User: An isoleucine sits on a loop of the target, right beside a leucine, with binder side chains gathered around it. The target is a Bet v I/Major latex protein domain-containing protein from Caesalpinioideae, and the design is a 67-residue helical minibinder.

Target sequence: MVSTLEEDLELKTSAVKFLEIFATRTYELATISPDIIQSLQITSGDWGTVGFTFLVHYTVDGVPQVAKEVVESINLIDLSITFRVIEGDLLDVYNSFRFLLKLTPNILSGSVLHWTLEYEKPSNDTPDPTSLMKEVIQVSKDVDAFVGSLI

Starting binder: SAELAREMLAILERIYSAESDDEMRRAFQEFLDALRRKYAGDPEAVLDDQIEKARRMYREWRRERNQ

This is the structural model for those sequences.
């Protein structure tokens, strides 16, 4: 059973500058949001390329987690990135898991960030990843603040 | 490549921040040129699809900008 959880966040920074962090400077997340992301290490490929993989150690509700993810797609026309979980704690709970990031630029001000978590539940008893989404949103706020401080 | 991705992101920023139609058009042409380099090893139909998507996006941006 495929489920989704969606959340929008209004950003103060441009869509392109925000996207750059997640697309080509993903390693900076551990510096930008260290309380949530403790380390992020490339395991194959090269930063900013489709198909590169990385190992991320992160925290949800105070509980350490690990995931190995592959960048499944980067679309600079749609301003979107898909990260697929290929190993780790999320796959102990879900049969599949993806993080979908999309940005909508606002010519008058900032941008809107759209996150979609896409996951397969092995049963109806499997909880939705609401705590994980909260952490994803907080990381996004930290990135927005970081990008805004560079100007 | 990571370098090409960074180049394309910089071009996109110029499109979004362009102060004139001429600047916007020039930056968009550079974006199309970068797409051609990105898909140089792919079938022509794949590149044509990407260029068409980019042109639709550009027309939408121009429409919003002129309102």
């Amino acid at each position: 059973m495929v489920s989704t959880l969606e959340e929008d966040l209004e950003l103060k920074t441009s869509a392109v500058k925000f996207l750059e962090i997640f697309a080509t400077r993903t390693y900076e997340l551990a510096t930008i949001s260290p309380d949530i992301i403790q380390s992020l290490q490339i395991t194959s490929g090269d930063w900013g390329t489709v198909g590169f993989t990385f190992l991320v150690h992160y925290t949800v509700d105070g509980v350490p987690q690990v995931a190995k993810e592959v960048v499944e797609s980067i679309n600079l026309i749609d301003l979107s990135i898909t990260f697929r979980v290929i190993e780790g704690d999320l796959l102990d709970v879900y049969n599949s898991f993806r993080f979908l990031l999309k940005l909508t630029p606002n010519i008058l001000s900032g941008s809107v960030l759209h996150w979609t978590l896409e996951y397969e539940k092995p049963s109806n008893d499997t909880p939705d990843p609401t705590s994980l989404m909260k952490e994803v949103i907080q990381v996004s706020k930290d990135v927005d603040a970081f990008v805004g401080s560079l100007i | 490549s990571a370098e090409l991705a960074r180049e394309m992101l910089a071009i996109l920023e110029r499109i979004y921040s362009a102060e004139s139609d001429d600047e916007m058009r020039r930056a968009f042409q550079e974006f199309l040129d970068a797409l051609r380099r990105k898909y140089a090893g792919d079938p022509e139909a794949v590149l044509d699809d990407q260029i068409e998507k980019a042109r639709r996006m550009y027309r939408e941006w121009r429409r919003e900008r002129n309102q």

How does the binder sit?

Reply: That isoleucine is the target's I77, and binder helices 2 and 3 rest on it. Helix 1 lies across the target's neighbouring L76 and a helical face bearing V16, K17, E20 and T24. All structures and binding changes here are a model's predictions, not observations. Each round applies swaps to the template, meaning the best design so far.

User: Would A5->M + E13->Q + Y16->F in the binder tighten or loosen the predicted grip?

Reply: Tighten it greatly, and this becomes the template. Where alanine only grazes the target, M5 reaches T24, I74 and L76. Binder Q13 keeps the glutamate's hydrogen bond to target S14 and its contact with K17. Binder F16 stays on target V16 and P105, adding L79 and I107. More nonpolar burial plausibly helps, but no single swap can take the credit.

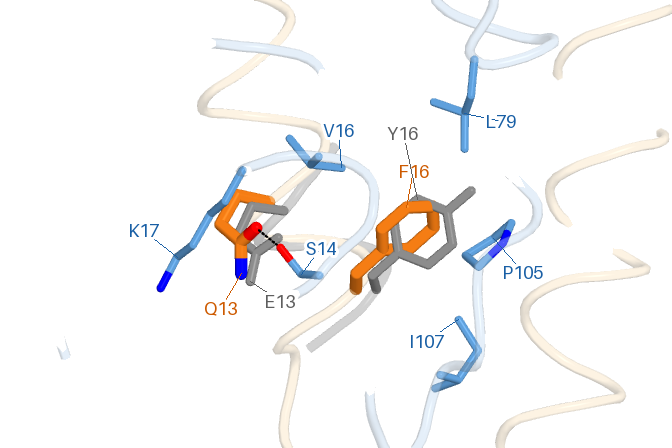
Binder Y16->F and E13->Q near target S14, V16, K17 and P105, with old side chains gray, new ones orange and target residues blue. Only one of the repeated predictions is pictured each time, with dashes for its possible hydrogen bonds; the text counts only contacts that most of the models share.

User: Could F31->H + K53->L + A54->K give the binder a tighter hold?

Reply: No, a far looser hold is predicted, so the template stays. All three original residues touch target I77, with F31 also on L76, and the variant has no reliable placement. Polar histidine and bulky, charged lysine may suit this greasy loop poorly, though their effects are entangled with the leucine's.

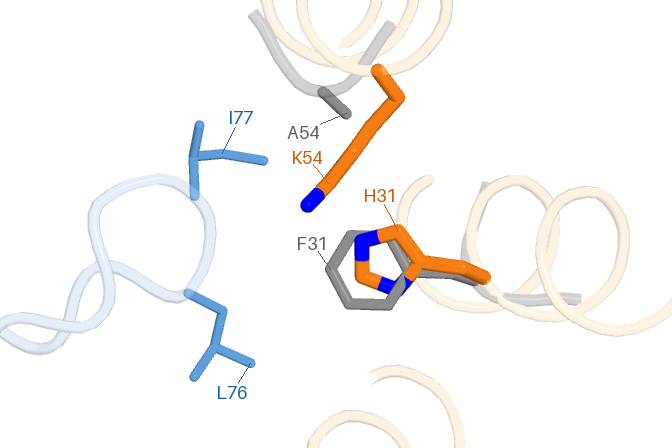
Binder A54->K and F31->H beside target L76 and I77.

User: If you tried E64->D in the binder, what would you anticipate for binding?

Reply: Essentially no predicted change, and it isn't adopted. The helix 3 glutamate only brushes target P105 and I107, and the shorter aspartate has no lasting contact. Binder R6 also leaves target T24, apparently at little cost.

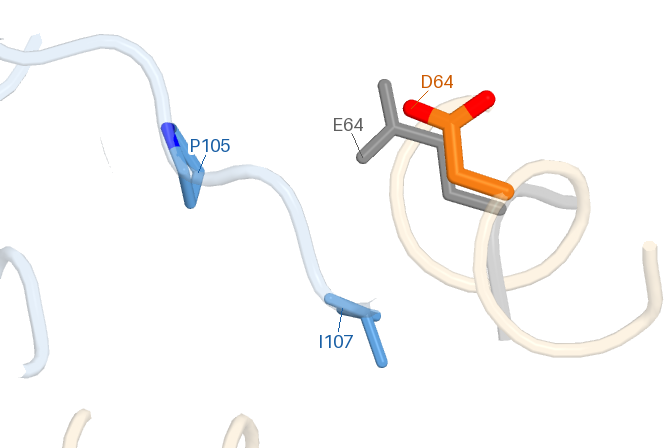
Binder E64->D near target P105 and I107.

User: Is binding impaired by L12->M?

Reply: Yes, impaired in the prediction, so leucine stays. Both side chains reach from helix 1 to target V16 and L76, but binder F16 loses target L79. Flexible, unbranched methionine may fill this space less snugly.

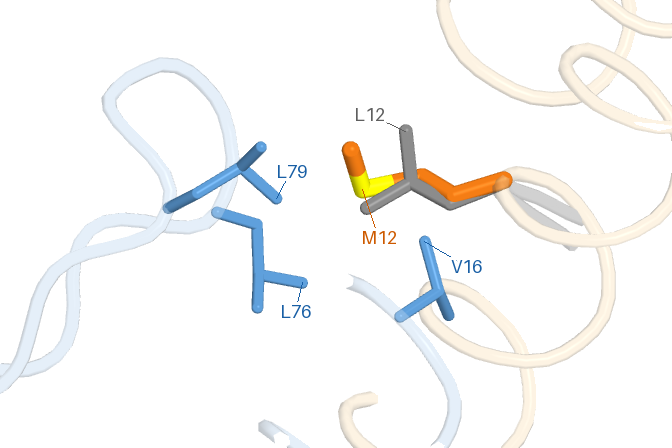
Binder L12->M among target V16, L76 and L79.

User: Would L9->I + Q13->Y tighten or loosen the grip?

Reply: Tighten it, the model predicts, and both enter the template. Binder I9 keeps leucine's contacts with target E20 and L76. Binder Y13 gives up the hydrogen bond to target S14 and lies against V16 as well as K17, while binder F16 loses target L79. A ring covering valine and lysine's hydrocarbon stem could explain the gain, but isoleucine may contribute too.

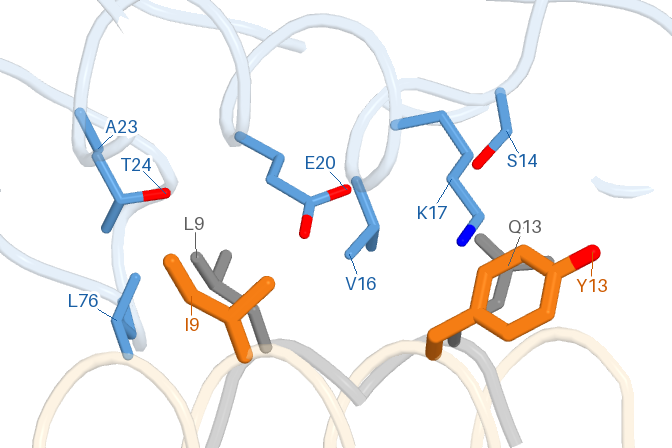
Binder L9->I and Q13->Y near target S14, V16, K17, E20 and L76.

User: Could L12->T give a tighter hold?

Reply: No, the computed hold is much looser, and the swap is dropped. Leucine bridges target V16 and L76, whereas threonine reaches only V16, and binder M8 slips off L76 too. Threonine is probably too short and polar for this hydrophobic gap.

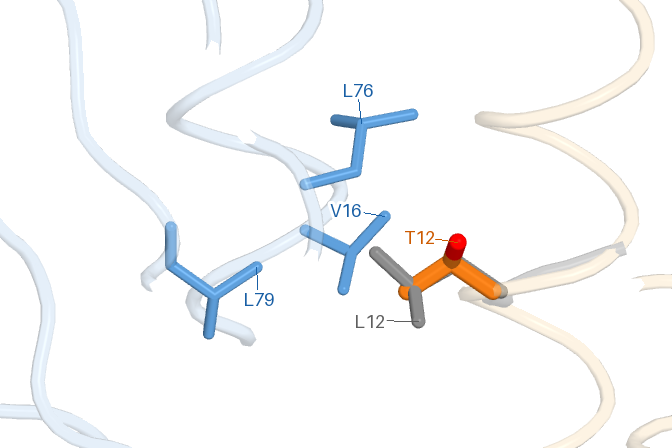
Binder L12->T with target V16, L76 and L79.

User: What would you anticipate from R65->K?

Reply: Essentially no change in predicted binding, so arginine remains. Near the end of helix 3, lysine settles against target I107, which arginine only skims. Both are long and positive, and the closer touch brings no evident benefit.

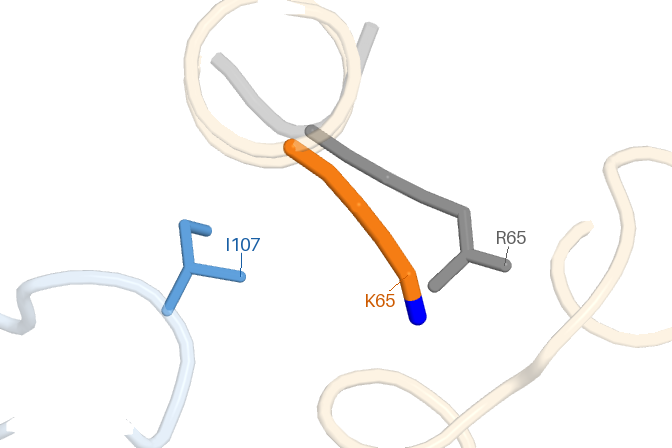
Binder R65->K beside target I107.

User: Is binding impaired by L32->I?

Reply: No, it's predicted to be preserved, and the template is unchanged. Neither side chain at this helix 2 position keeps contact with the target, which likely explains why trading one hydrophobic isomer for another matters little.

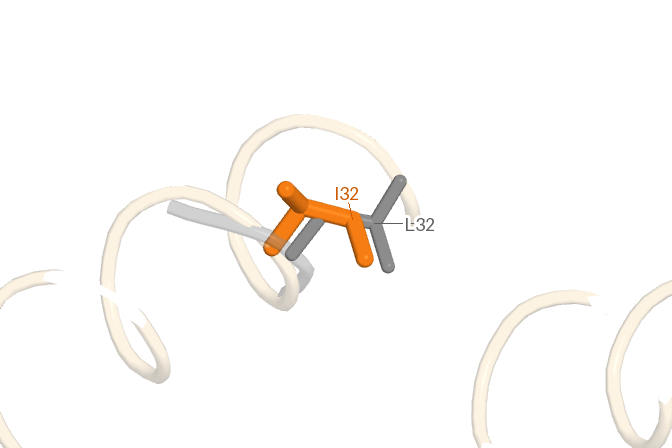
Binder L32->I, with no target residue close enough to draw.

User: Would M5->F tighten or loosen the grip?

Reply: Loosen it sharply in the model, so methionine stays. In this template, binder M5 touches target G48, I74 and L76. Phenylalanine keeps the last two and trades G48 for A23 and T24. Binder F16 regains target L79, but binder I9 loses target E20. Perhaps the rigid ring nudges helix 1 out of place where methionine can bend to fit.

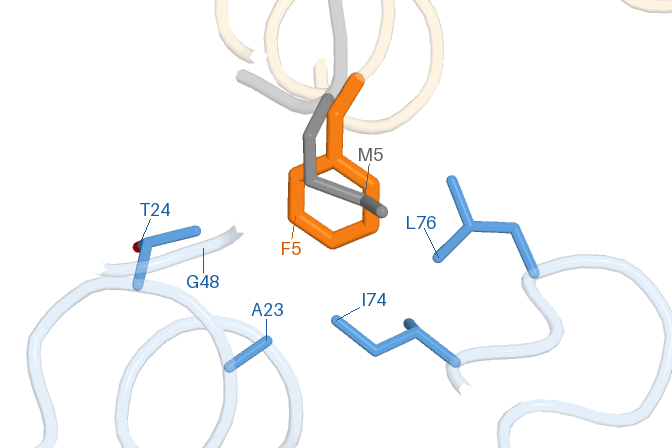
Binder M5->F among target A23, T24, G48, I74 and L76.

User: Could A2->V + A54->N give a tighter hold?

Reply: No, a far looser one is expected, and neither is kept. Binder A2 only grazes target D46, W47 and T49, while binder A54 sits against target I77. With both changed, the model cannot settle on a docking. Position 54 may lack room for a larger polar group, as with the earlier lysine, but neither swap there comes alone.

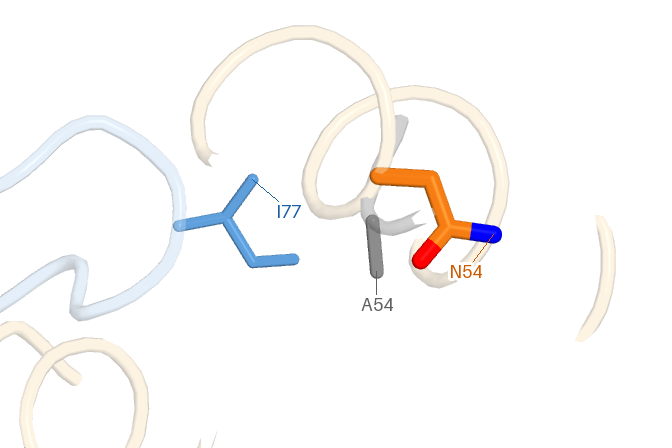
Binder A54->N beside target I77, with the variant laid onto the earlier design's pose.

User: If you tried M8->R + I9->T, what would you anticipate?

Reply: A steep decline in predicted binding, so the template stands. Binder M8 and I9 both cover target L76, and I9 also meets E20. The variant's position is too uncertain to read contacts from. A charge and a small polar group probably make a poor cover for leucine.

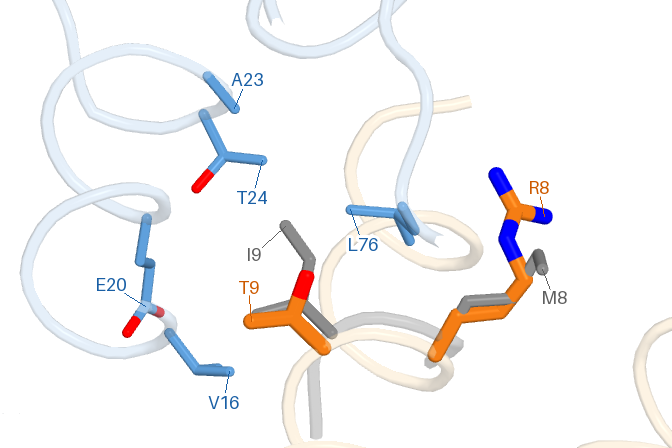
Binder I9->T and M8->R near target V16, E20, T24 and L76.

User: Is binding impaired by L12->W + Y13->D?

Reply: Yes, severely by the prediction, and both are discarded. Binder W12 retains target V16 and L76 and even adds a hydrogen bond to the L76 backbone. Binder D13 hardly reaches target V16 and K17, where tyrosine rests. Crowding by tryptophan, loss of the tyrosine ring, or both could outweigh the new bond.

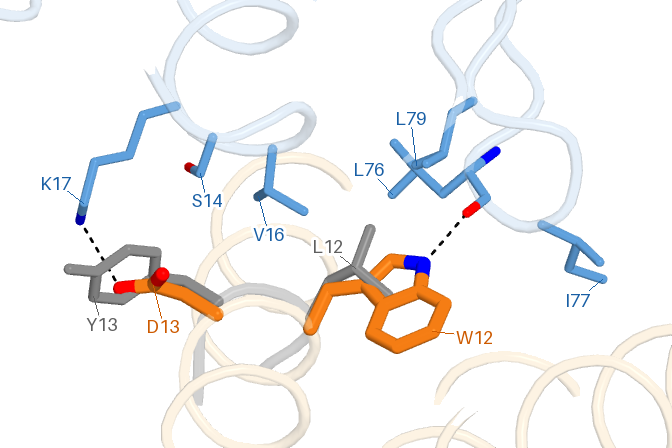
Binder L12->W and Y13->D near target V16, K17, L76 and I77.

User: Would I9->K + Y13->D + F31->Y tighten or loosen the grip?

Reply: Loosen it drastically in the prediction, so none carries forward. In the template, binder I9 meets target E20 and L76, Y13 meets V16 and K17, and F31 meets L76 and I77. No trustworthy arrangement emerges for the variant. Pairing lysine with target E20 and aspartate with K17 looks attractive, but all three swaps add polarity against nonpolar surface, which may cost more.

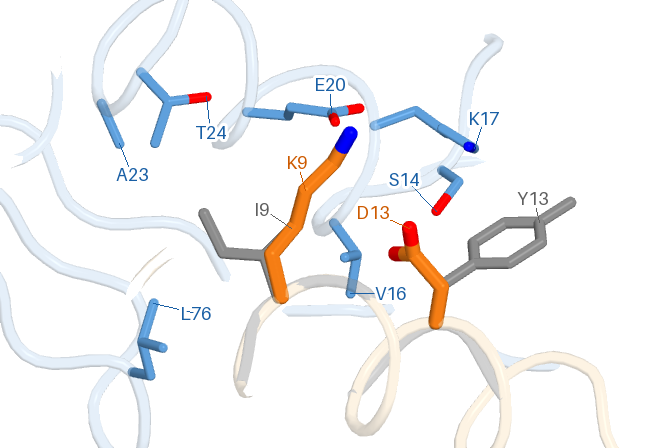
Binder I9->K and Y13->D near target V16, K17, E20 and L76, with the variant laid onto the earlier design's pose.

User: Could F16->Y give a tighter hold?

Reply: Yes, a much tighter predicted hold, making this the template. Either ring rests on target V16 and P105, and no hydrogen bond appears for the hydroxyl. Binder R65 gains target I107, while binder F31 loses L76 and M57 loses I77. These contacts don't explain so large a gain. Since this restores the starting tyrosine, the first round's predicted improvement may well come from its other swaps.

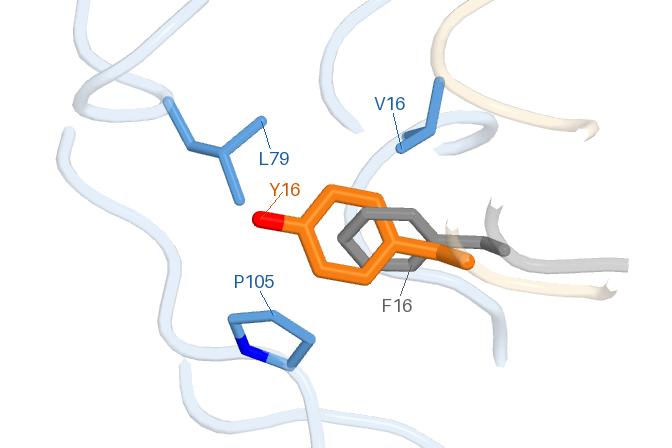
Binder F16->Y with target V16, L79 and P105.

User: What would you anticipate from L12->I?

Reply: A large decline in computed binding, so leucine is retained. Isoleucine keeps target V16 but misses L76. Binder W61 and R65 also lose target I107, although binder M5 gains T24. Like threonine, isoleucine branches next to the backbone, suggesting that shape matters here as well as hydrophobicity.

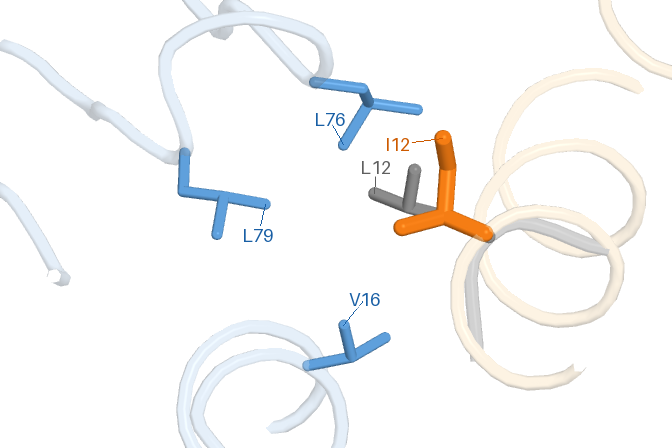
Binder L12->I among target V16, L76 and L79.

User: Is binding impaired by M8->V + W61->Y?

Reply: Yes, heavily in the model, and the template holds. Binder V8 still touches target L76, and binder L12 gains L79. On helix 3, W61 spans target P105, N106 and I107, while tyrosine reaches only I107. The smaller ring is a plausible cause, though valine, which favors helices less than methionine does, may share the blame.

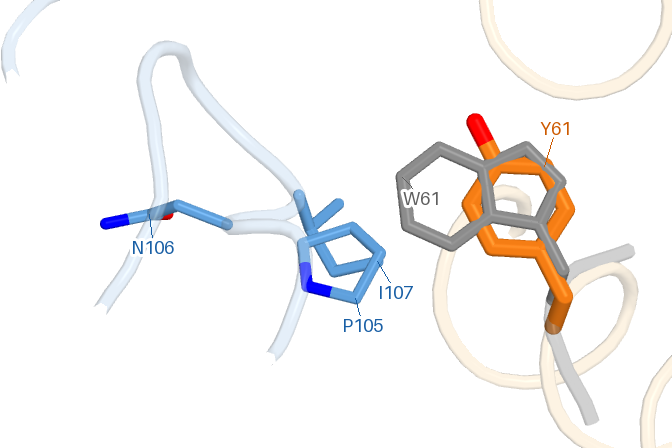
Binder W61->Y beside target P105, N106 and I107.

User: Would Y13->E + W61->Q tighten or loosen the grip?

Reply: Loosen it, by the prediction, so both aromatics stay. Binder E13 keeps target V16 and K17 but loses tyrosine's contact with S14. Binder Q61 makes no stable contact with the loop that tryptophan covers, and binder R65 leaves target I107. Lost ring surface is a likely reason, though the two effects can't be separated.

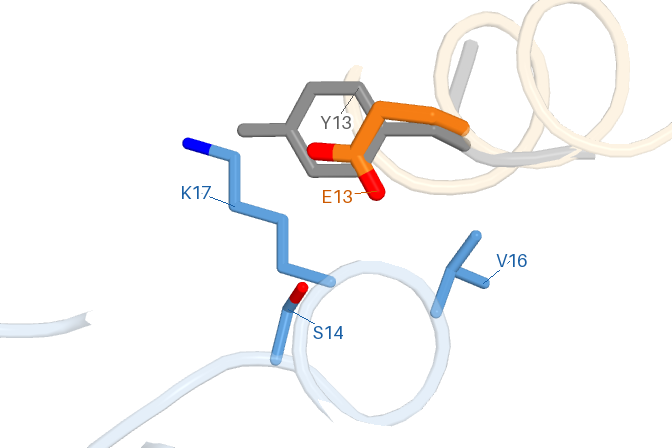
Binder Y13->E near target S14, V16 and K17.

User: Could L12->D + Q50->N + R65->E give a tighter hold?

Reply: No, a far looser hold is predicted, and none is adopted. In the template, binder L12 joins target V16 and L76, Q50 just skirts I77, and R65 leans on I107. The variant has no dependable bound position. Burying aspartate's charge at position 12 is the main suspect, given how milder swaps fare there, but it isn't isolated.

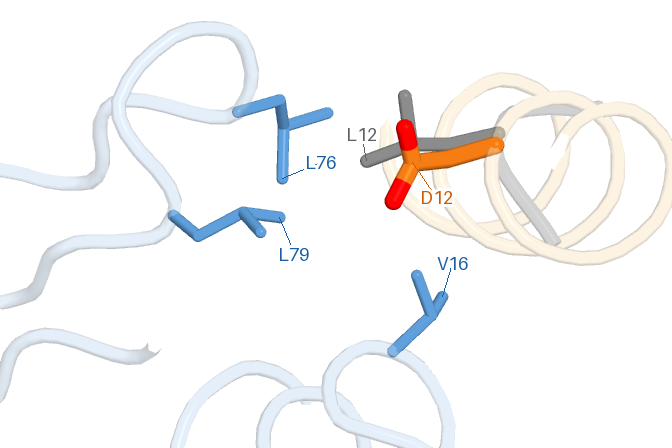
Binder L12->D among target V16, L76 and L79, with the variant laid onto the earlier design's pose.

User: Which design comes out best overall?

Reply: The template reached with F16->Y. It differs from the start by A5->M + L9->I + E13->Y, has a confidently modelled interface, and is predicted to bind far better.

Final binder: SAELMREMIAILYRIYSAESDDEMRRAFQEFLDALRRKYAGDPEAVLDDQIEKARRMYREWRRERNQ

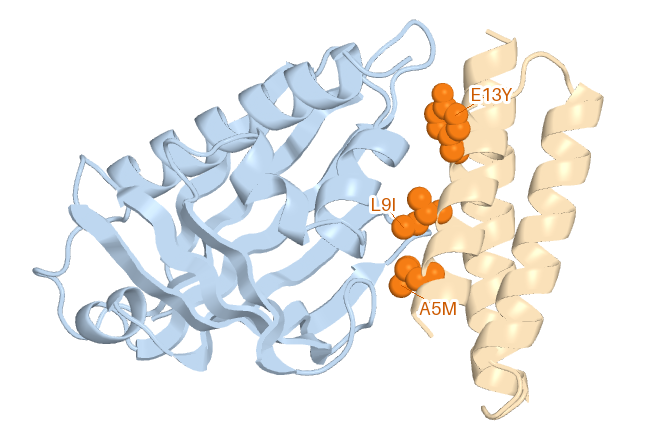
The whole final complex, with the target pale blue, the binder pale orange and side chains that differ from the start as orange spheres.

User: So what does this target want from a binder?

Reply: The predictions favor closely fitted nonpolar cover for target V16, L76 and I77. The clearest preferences come from single swaps in the binder: leucine at 12 over methionine, isoleucine or threonine, methionine at 5 over phenylalanine, and tyrosine at 16 over phenylalanine.

Combined swaps give softer evidence. They favor binder M8 and I9 on target L76, a tyrosine at binder 13 along target V16 and K17, and broad W61 over the target's P105 to I107 loop. Around target I77, they support keeping binder F31, K53 and small A54. Binder positions 32, 64 and 65 tolerate the conservative swaps tried.

The predictions argue against putting new charged or small polar groups on the hydrophobic patch, shrinking the aromatics, or assuming that an added hydrogen bond or a bigger ring makes up for a poorer fit.